# A nanobody against tRNA-uridine aminocarboxypropyltransferase

Target, tRNA-uridine aminocarboxypropyltransferase from the PVC group: MSASHPPTIIVVHPKERKSKCTVQPLRQRDDFVFWKFPRKESEKLTSYVRLGMGGPEISRADAEQGLLVLDGTWRLAEKMEADYQELPVRSLPVWETAYPRVSKQFEDPTAGLATIEAIFIAYHLMGYETEGLLDGYYWADEFLKRNQERLALSE

Starting nanobody binder, numbered sequentially along the chain: QVQLVESGGGSVQAGGSLRLSCAASGNLSDFYIMGWFRQGPGKEREGVASIYIRSGLTYYTDSVKGRFTISQDNAKNTIYLQMNSLKPEDTAMYFCAGRRKDDDDSYPYLGLDYWGRGTQVTVSS

Structure prediction before any mutation:
């Protein structure tokens, strides 16, 4: 069957540094829609969940929903969240990032995921097709290696 | 080293109310987000409510929306969960959790790194 889910919406803050944007390769895909923050149109989003912190963990129960993702720094994401606070929030389980960071404060086991890594995990848990998703991600092989036991558990 | 300590759990009849508290041993302003999670018998842990500490923005899972209210008191370094119109399906161990700020210039999608030990809420029909 053809894809049965809405396109994934990625909301990008104009001050986000493009050199750190792991989702740029997705712009050429038809199943991703990029929105520039702030969005002037106030279209009502129905059947979407927002990837974030503090909500229920994302799962196959969300498979018919579209996914909305905020791409920006912690401070910029906080500003964007106000515009999407009415969407249900879904969180991710702890997986290991392969994305190198300059901050030494991220050496603990809860180090943050790159945006493309977060989308991959969400797709995997929702039962979405992940083939080709990481093709433009430089650290893809390391990311998959670090999480291979977690990936095997879902088979 | 920050500790999160929940209180206010107990037994109550359906339709009743409880107020949970989560006291942080450090400053709430050190957190980006805090929230309440619950795990019922034989069920997966689920998020219930969360609050962004700086902005005050909140999120609620659908099953509690309109009945539960999360709030913060920065002077007491405490968050609260006011639970009204309780139902038997709200019976669970309730956990306070949070994610501390860092200075990373990317928005990481994180697991919460601080968890309390939980407080039991039991709602009888």
């Amino acid at each position: 069957m053809s894809a049965s889910h809405p396109p994934t919406i990625i909301v990008v803050h104009p001050k986000e540094r493009k050199s750190k944007c792991t989702v740029q390769p997705l712009r050429q895909r038809d199943d991703f829609v990029f929105w520039k923050f702030p969005r002037k149109e106030s279209e009502k989003l129905t059947s979407y969940v927002r990837l974030g912190m503090g909500g229920p963990e994302i799962s196959r129960a969300d498979a018919e929903q579209g996914l909305l993702v905020l791409d920006g720094t912690w401070r910029l994401a906080e500003k964007m969240e106000a515009d999407y606070q009415e969407l249900p929030v879904r969180s991710l389980p702890v997986w290991e990032t392969a994305y190198p960071r300059v901050s030494k404060q991220f050496e603990d086991p809860t180090a943050g995921l790159a945006t493309i890594e977060a989308i991959f995990i969400a797709y995997h848990l929702m039962g979405y097709e992940t083939e080709g998703l990481l093709d433009g991600y430089y650290w893809a092989d390391e990311f998959l290696k670090r999480n291979q036991e977690r990936l095997a558990l879902s088979e | 080293q920050v500790q999160l300590v929940e209180s206010g759990g107990g037994s109550v009849q359906a339709g009743g109310s409880l107020r949970l508290s989560c006291a942080a041993s450090g400053n709430l302003s050190d957190f980006y987000i805090m929230g309440w999670f619950r795990q019922g018998p034989g069920k997966e842990r689920e998020g219930v409510a969360s609050i962004y500490i700086r902005s005050g923005l909140t999120y609620y899972t659908d099953s509690v929306k309109g009945r539960f209210t999360i709030s913060q008191d920065n002077a007491k370094n405490t968050i609260y969960l006011q639970m009204n119109s309780l139902k038997p399906e709200d019976t669970a161990m309730y956990f306070c959790a949070g994610r501390r700020k860092d200075d990373d210039d990317s928005y990481p999608y994180l697991g919460l790194d601080y968890w309390g030990r939980g407080t039991q809420v039991t709602v009888s029909s």

All structures and effects on binding described here are computational predictions, not measurements.

## CDR3 and the target's loops

Is the binder variant Y32M/S106P/Y107S/L110G predicted to bind more tightly than the starting design? Yes, and it becomes the running best. The pose shifts. Where S106 only grazed the target, proline rests against target Y99, L113 and A114. Position 107 trades packing on target G72 and T73 for a hydrogen bond to the target's L113 backbone and contact with T115. M32 still meets target W74, while G110 gives up leucine's packing. The new fit of CDR3 may explain the gain, but no single substitution can be credited.

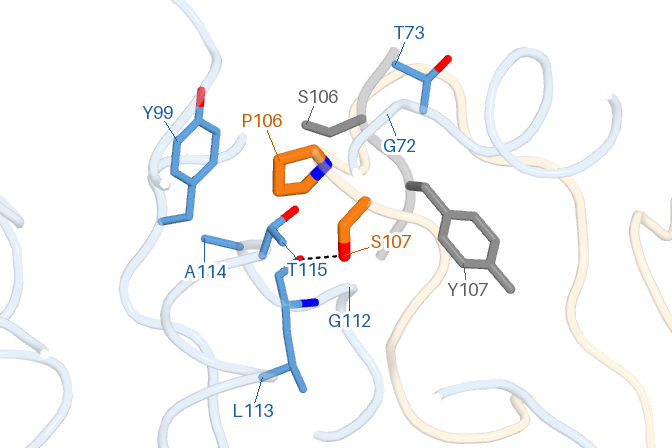
Y107S and S106P near target Y99, L113, A114 and T115, with old side chains gray, new ones orange and target residues blue. Here and below, any dashes link polar atoms that lie close in one sampled model; the text counts only contacts that most of the models share.

Would D105Y be expected to hold the target more firmly? No, less firmly. Aspartate forms a salt bridge with target R101 and a hydrogen bond to the target's G112 backbone. Tyrosine merely lies against R101, and the binder's hydrogen bonds to target T110 also disappear. This spot probably needs a negative charge.

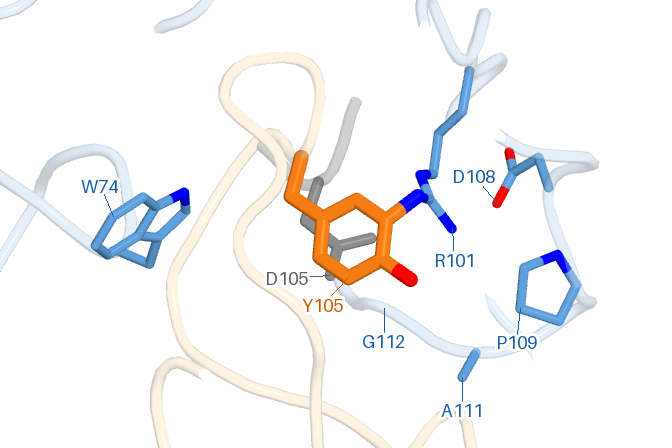
D105Y near target R101, D108 and G112.

## The CDR2 side

Is S50M expected to enhance or reduce affinity? Neither. Serine hardly reaches target M53 and G54. The longer methionine settles against G54, but that contact apparently adds little, and serine stays.

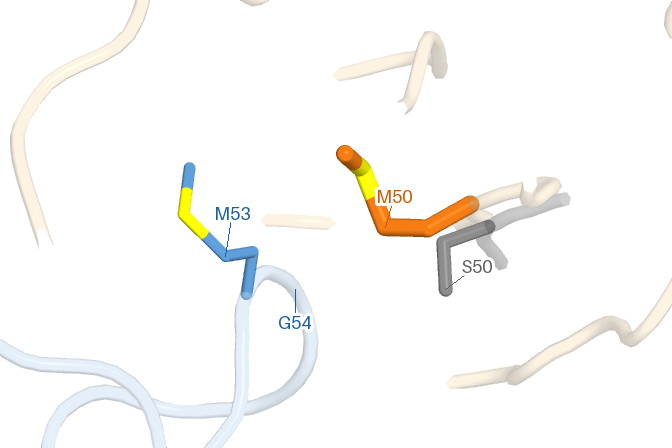
S50M beside target M53 and G54.

Is Y59F tolerated without loss of predicted affinity? Yes, with essentially no change. The ring moves from target V89 to target R50, E81 and Q85. One set of contacts seems to replace another, suggesting that the hydroxyl is dispensable. The running best keeps tyrosine.

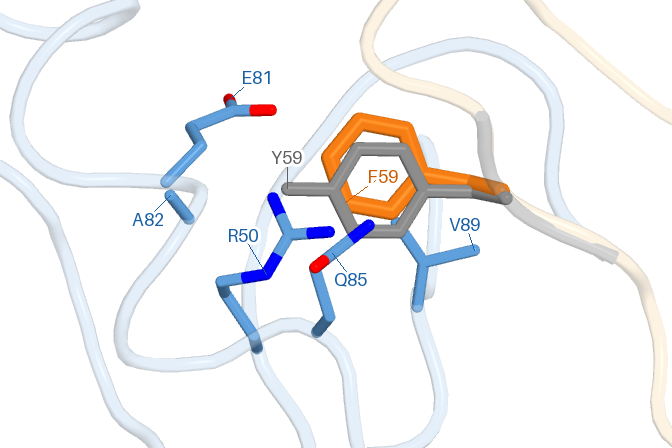
Y59F among target R50, E81, Q85 and V89.

Should M32I/R54Y/T58L/S107Y bind worse than the running best? Yes, it is predicted to be weaker. R54Y removes a salt bridge with target E78. Y107 leaves target L113 and T115 for new contacts around G72, A77 and E81, while positions 32 and 58 keep similar contacts. Either the lost charge pair or the relocated residue 107 could be responsible.

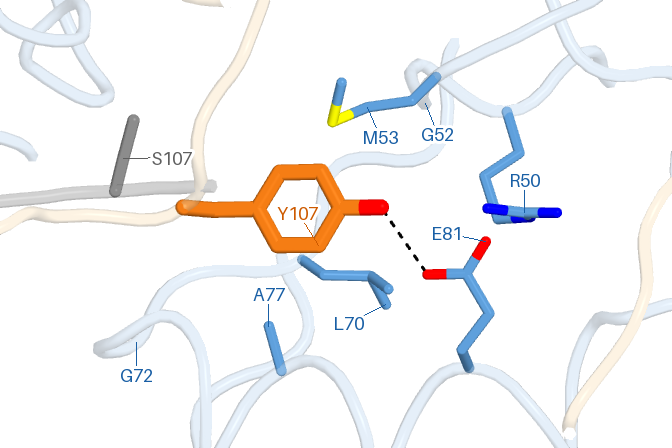
S107Y near target G52, L70, G72, A77 and E81.

## Along CDR3

What is the net effect of L57K/P106I/S107D/L112I? A large predicted loss. The variant has no reliable modelled pose, so only the old contacts offer clues. L57 lay against target E81 and A82, and L112 against target M53. Replacing P106 and S107 may disturb the loop's fit along target L113 to T115.

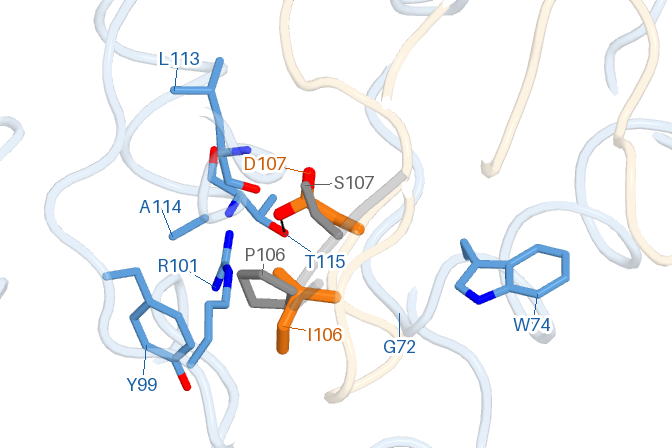
P106I and S107D near target Y99, L113, A114 and T115.

Is L57Q/R99Q/P106K/D113E predicted to bind more tightly? No, more weakly, and its placement is uncertain. Binder R99 and D113 both hydrogen-bonded to target T110, and L57 and P106 provided nonpolar packing. Lysine may be a poor match for the largely hydrophobic site that proline filled, though its effect is not isolated.

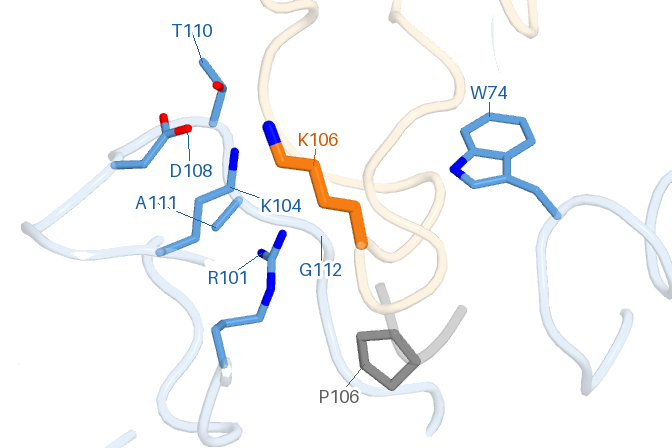
P106K near target W74, R101 and D108, with the variant laid onto the earlier design's pose.

Would R99T/D103S/P108F give a firmer modelled grip? No, a far weaker one, with no dependable pose. D103 only brushed target R75, but P108 sat against target W74 and A77, where phenylalanine may be too bulky. Threonine may also be too short to replace binder R99 at target M53 and T110.

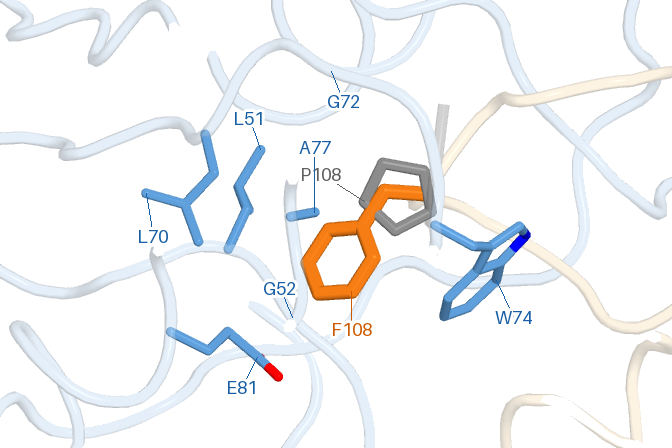
P108F near target G72, W74 and A77.

Is G111P expected to raise or lower affinity? To raise it, and this variant becomes the running best. Glycine scarcely met the target, whereas the proline ring packs against target V94 and T110. That nonpolar contact, perhaps helped by a stiffer loop, seems to outweigh the loss of binder D113's hydrogen bond to T110.

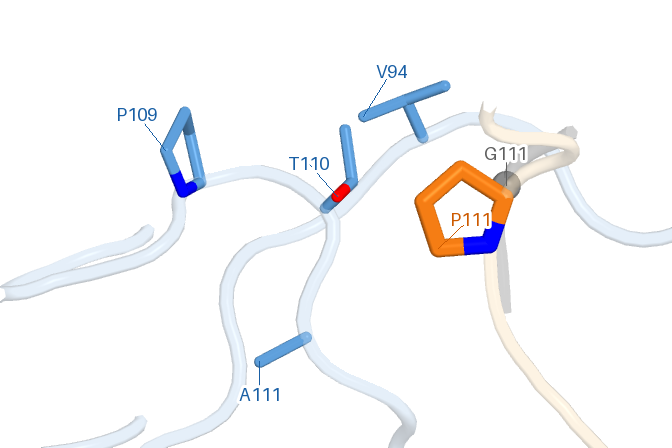
G111P beside target V94 and T110.

Can the binder take I33V/S55T/S107Y/D113L without losing affinity? No, the predicted loss is large, and no trustworthy pose emerges. I33 touched target M53, S55 hydrogen-bonded to target E78, and D113 made little contact. Tyrosine at 107 again accompanies a decline, although the starting design accommodated it in a different pose.

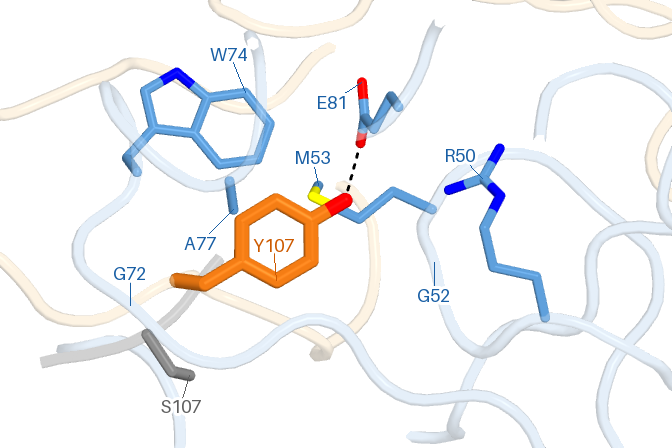
S107Y near target G52, G72, W74, A77 and E81.

Should M34F/Y59T/D105E be expected to bind worse? No, about the same, so it is not carried forward. E105 preserves the salt bridge with target R101 and the hydrogen bond to target G112, which supports the idea that charge matters here. Position 59 swaps a hydrogen bond with the target's V89 backbone for one with target R50. Neither residue at 34 makes steady contact.

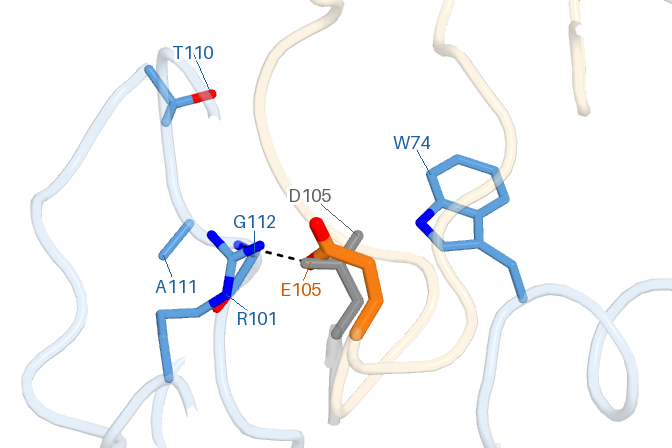
D105E near target W74, R101 and G112.

What does S107E do to binding overall? It causes a large predicted loss and leaves the pose unresolved. Serine hydrogen-bonded to the target's L113 backbone and fitted against T115. This substitution acts alone, so it points directly to position 107, where a longer, charged side chain probably cannot take over serine's role.

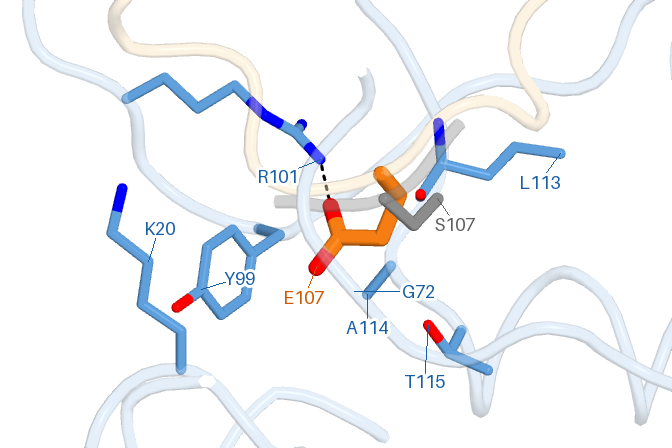
S107E near target L113, A114 and T115.

Does D113V tighten predicted binding? No, binding is essentially unchanged, and aspartate stays. Valine packs against target T110, which aspartate only skimmed, while binder S107 loses contact with target T115. Position 113 appears not to need its charge.

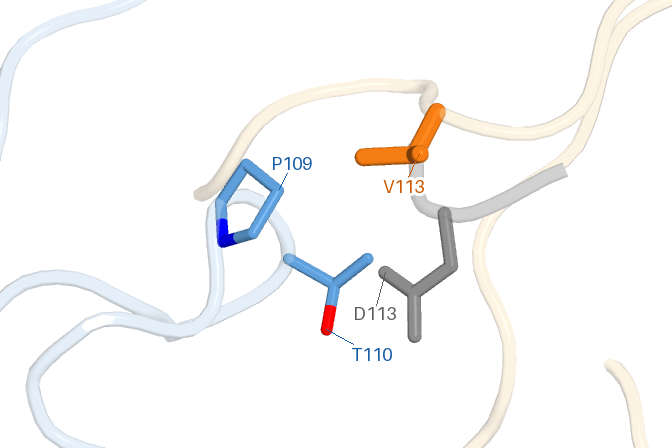
D113V beside target P109 and T110.

## CDR3 and the neighbouring loops

Would R99N/Y109F/P111I/L112R be expected to hold on more firmly? No, much less firmly, and it cannot be placed with confidence. Y109 nestled among target L51, V69, L113 and A118 and hydrogen-bonded to the L70 backbone, a bond that phenylalanine's side chain cannot make. The variant also replaces the binder residues that met target M53, V94 and T110, so the cause remains open.

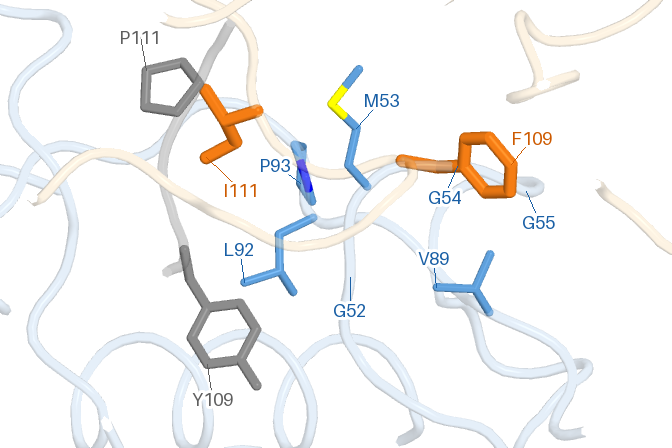
Y109F and P111I near target M53, V89 and L92, with the variant laid onto the earlier design's pose.

Is M32Y/S55T/D103N/P106S expected to help or hurt affinity? Neither, so the running best stands. Y32 extends beyond target W74 to M53 and E78, and hydrogen-bonds to E81. However, position 55 loses its hydrogen bond to target E78, and 103 its salt bridge with target R75. S106 exchanges proline's packing for a backbone hydrogen bond with target W74. Gains and losses may cancel.

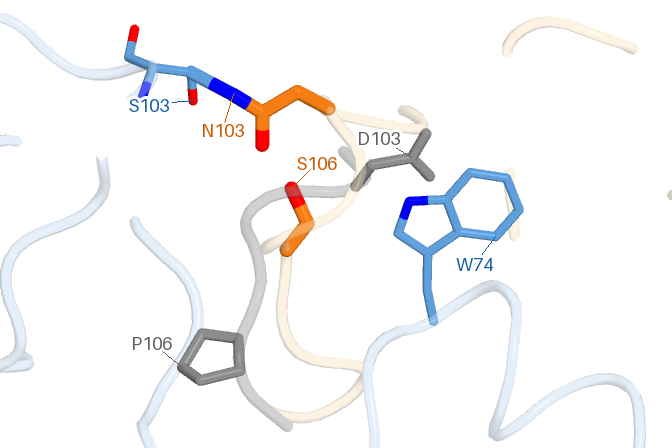
P106S and D103N near target W74 and S103, with the old binder laid onto the new pose.

Is Y59W/Y109F/G110D/D113S tolerated? No, predicted affinity falls sharply, and the pose is unreliable. Y109 again loses its hydroxyl, and aspartate adds charge where glycine sat near target G112 and L113. Either is a plausible cause. Earlier substitutions at 59 and 113 were tolerated, though tryptophan could crowd target V89.

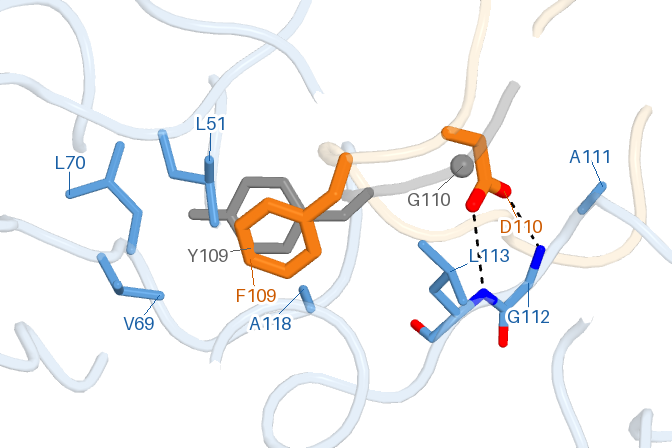
Y109F and G110D near target L51, V69, L70, G112 and L113.

Should M32Y/D104E/D113N bind worse than the running best? No, it is predicted to bind far better and becomes the running best. Y32 spreads from target W74 across M53, A77, E78 and E81, hydrogen-bonding to E81. E104 keeps aspartate's hydrogen bonds to target S103 and adds a salt bridge with target R101, probably through its longer reach. N113 rests against target T110. M32Y brought no net gain in its earlier combination, so the credit belongs to the set.

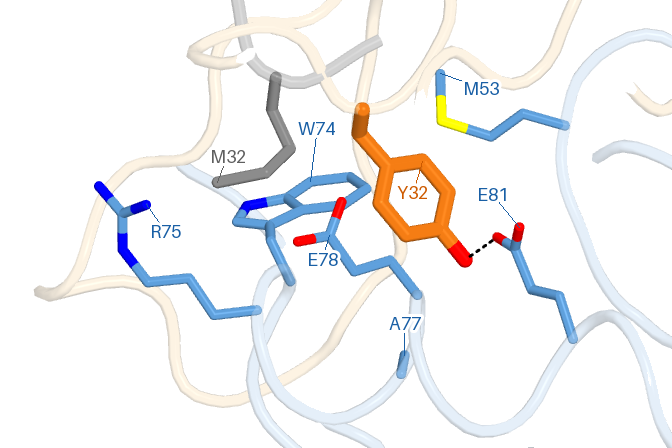
M32Y near target M53, W74, A77, E78 and E81.

## What the target asks of a binder

The best design overall carries D104E/S106P/Y107S/L110G/G111P/D113N, with tyrosine restored at 32. It is predicted to bind far better than the start, through a confidently modelled interface.

Final binder: QVQLVESGGGSVQAGGSLRLSCAASGNLSDFYIMGWFRQGPGKEREGVASIYIRSGLTYYTDSVKGRFTISQDNAKNTIYLQMNSLKPEDTAMYFCAGRRKDDEDPSPYGPLNYWGRGTQVTVSS

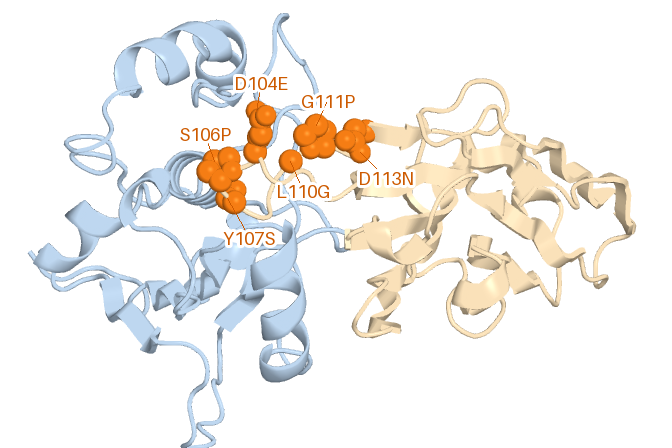
The final complex, with the target pale blue, the binder pale orange and side chains that differ from the start as orange spheres.

The predictions favor an interface carried mainly by CDR3. Acidic side chains at binder positions 102, 104 and 105 pair with target R101, and D103 pairs with target R75. A small serine at 107 bonds to the target's L113 backbone, flanked by prolines at 106 and 108 that supply compact packing. Tyrosine at 109 offers a ring to the target's hydrophobic patch and a hydroxyl to its backbone, and proline at 111 covers target V94 and T110. In CDR1, Y32 packs along the target helix bearing W74 and E81. Binder positions 50, 59 and 113 appear more forgiving.

The clearest things to avoid are glutamate at binder position 107 and tyrosine in place of the acid at 105. Replacing binder R99, P108, Y109 or L112 also looks risky, although those changes were tried only in combinations.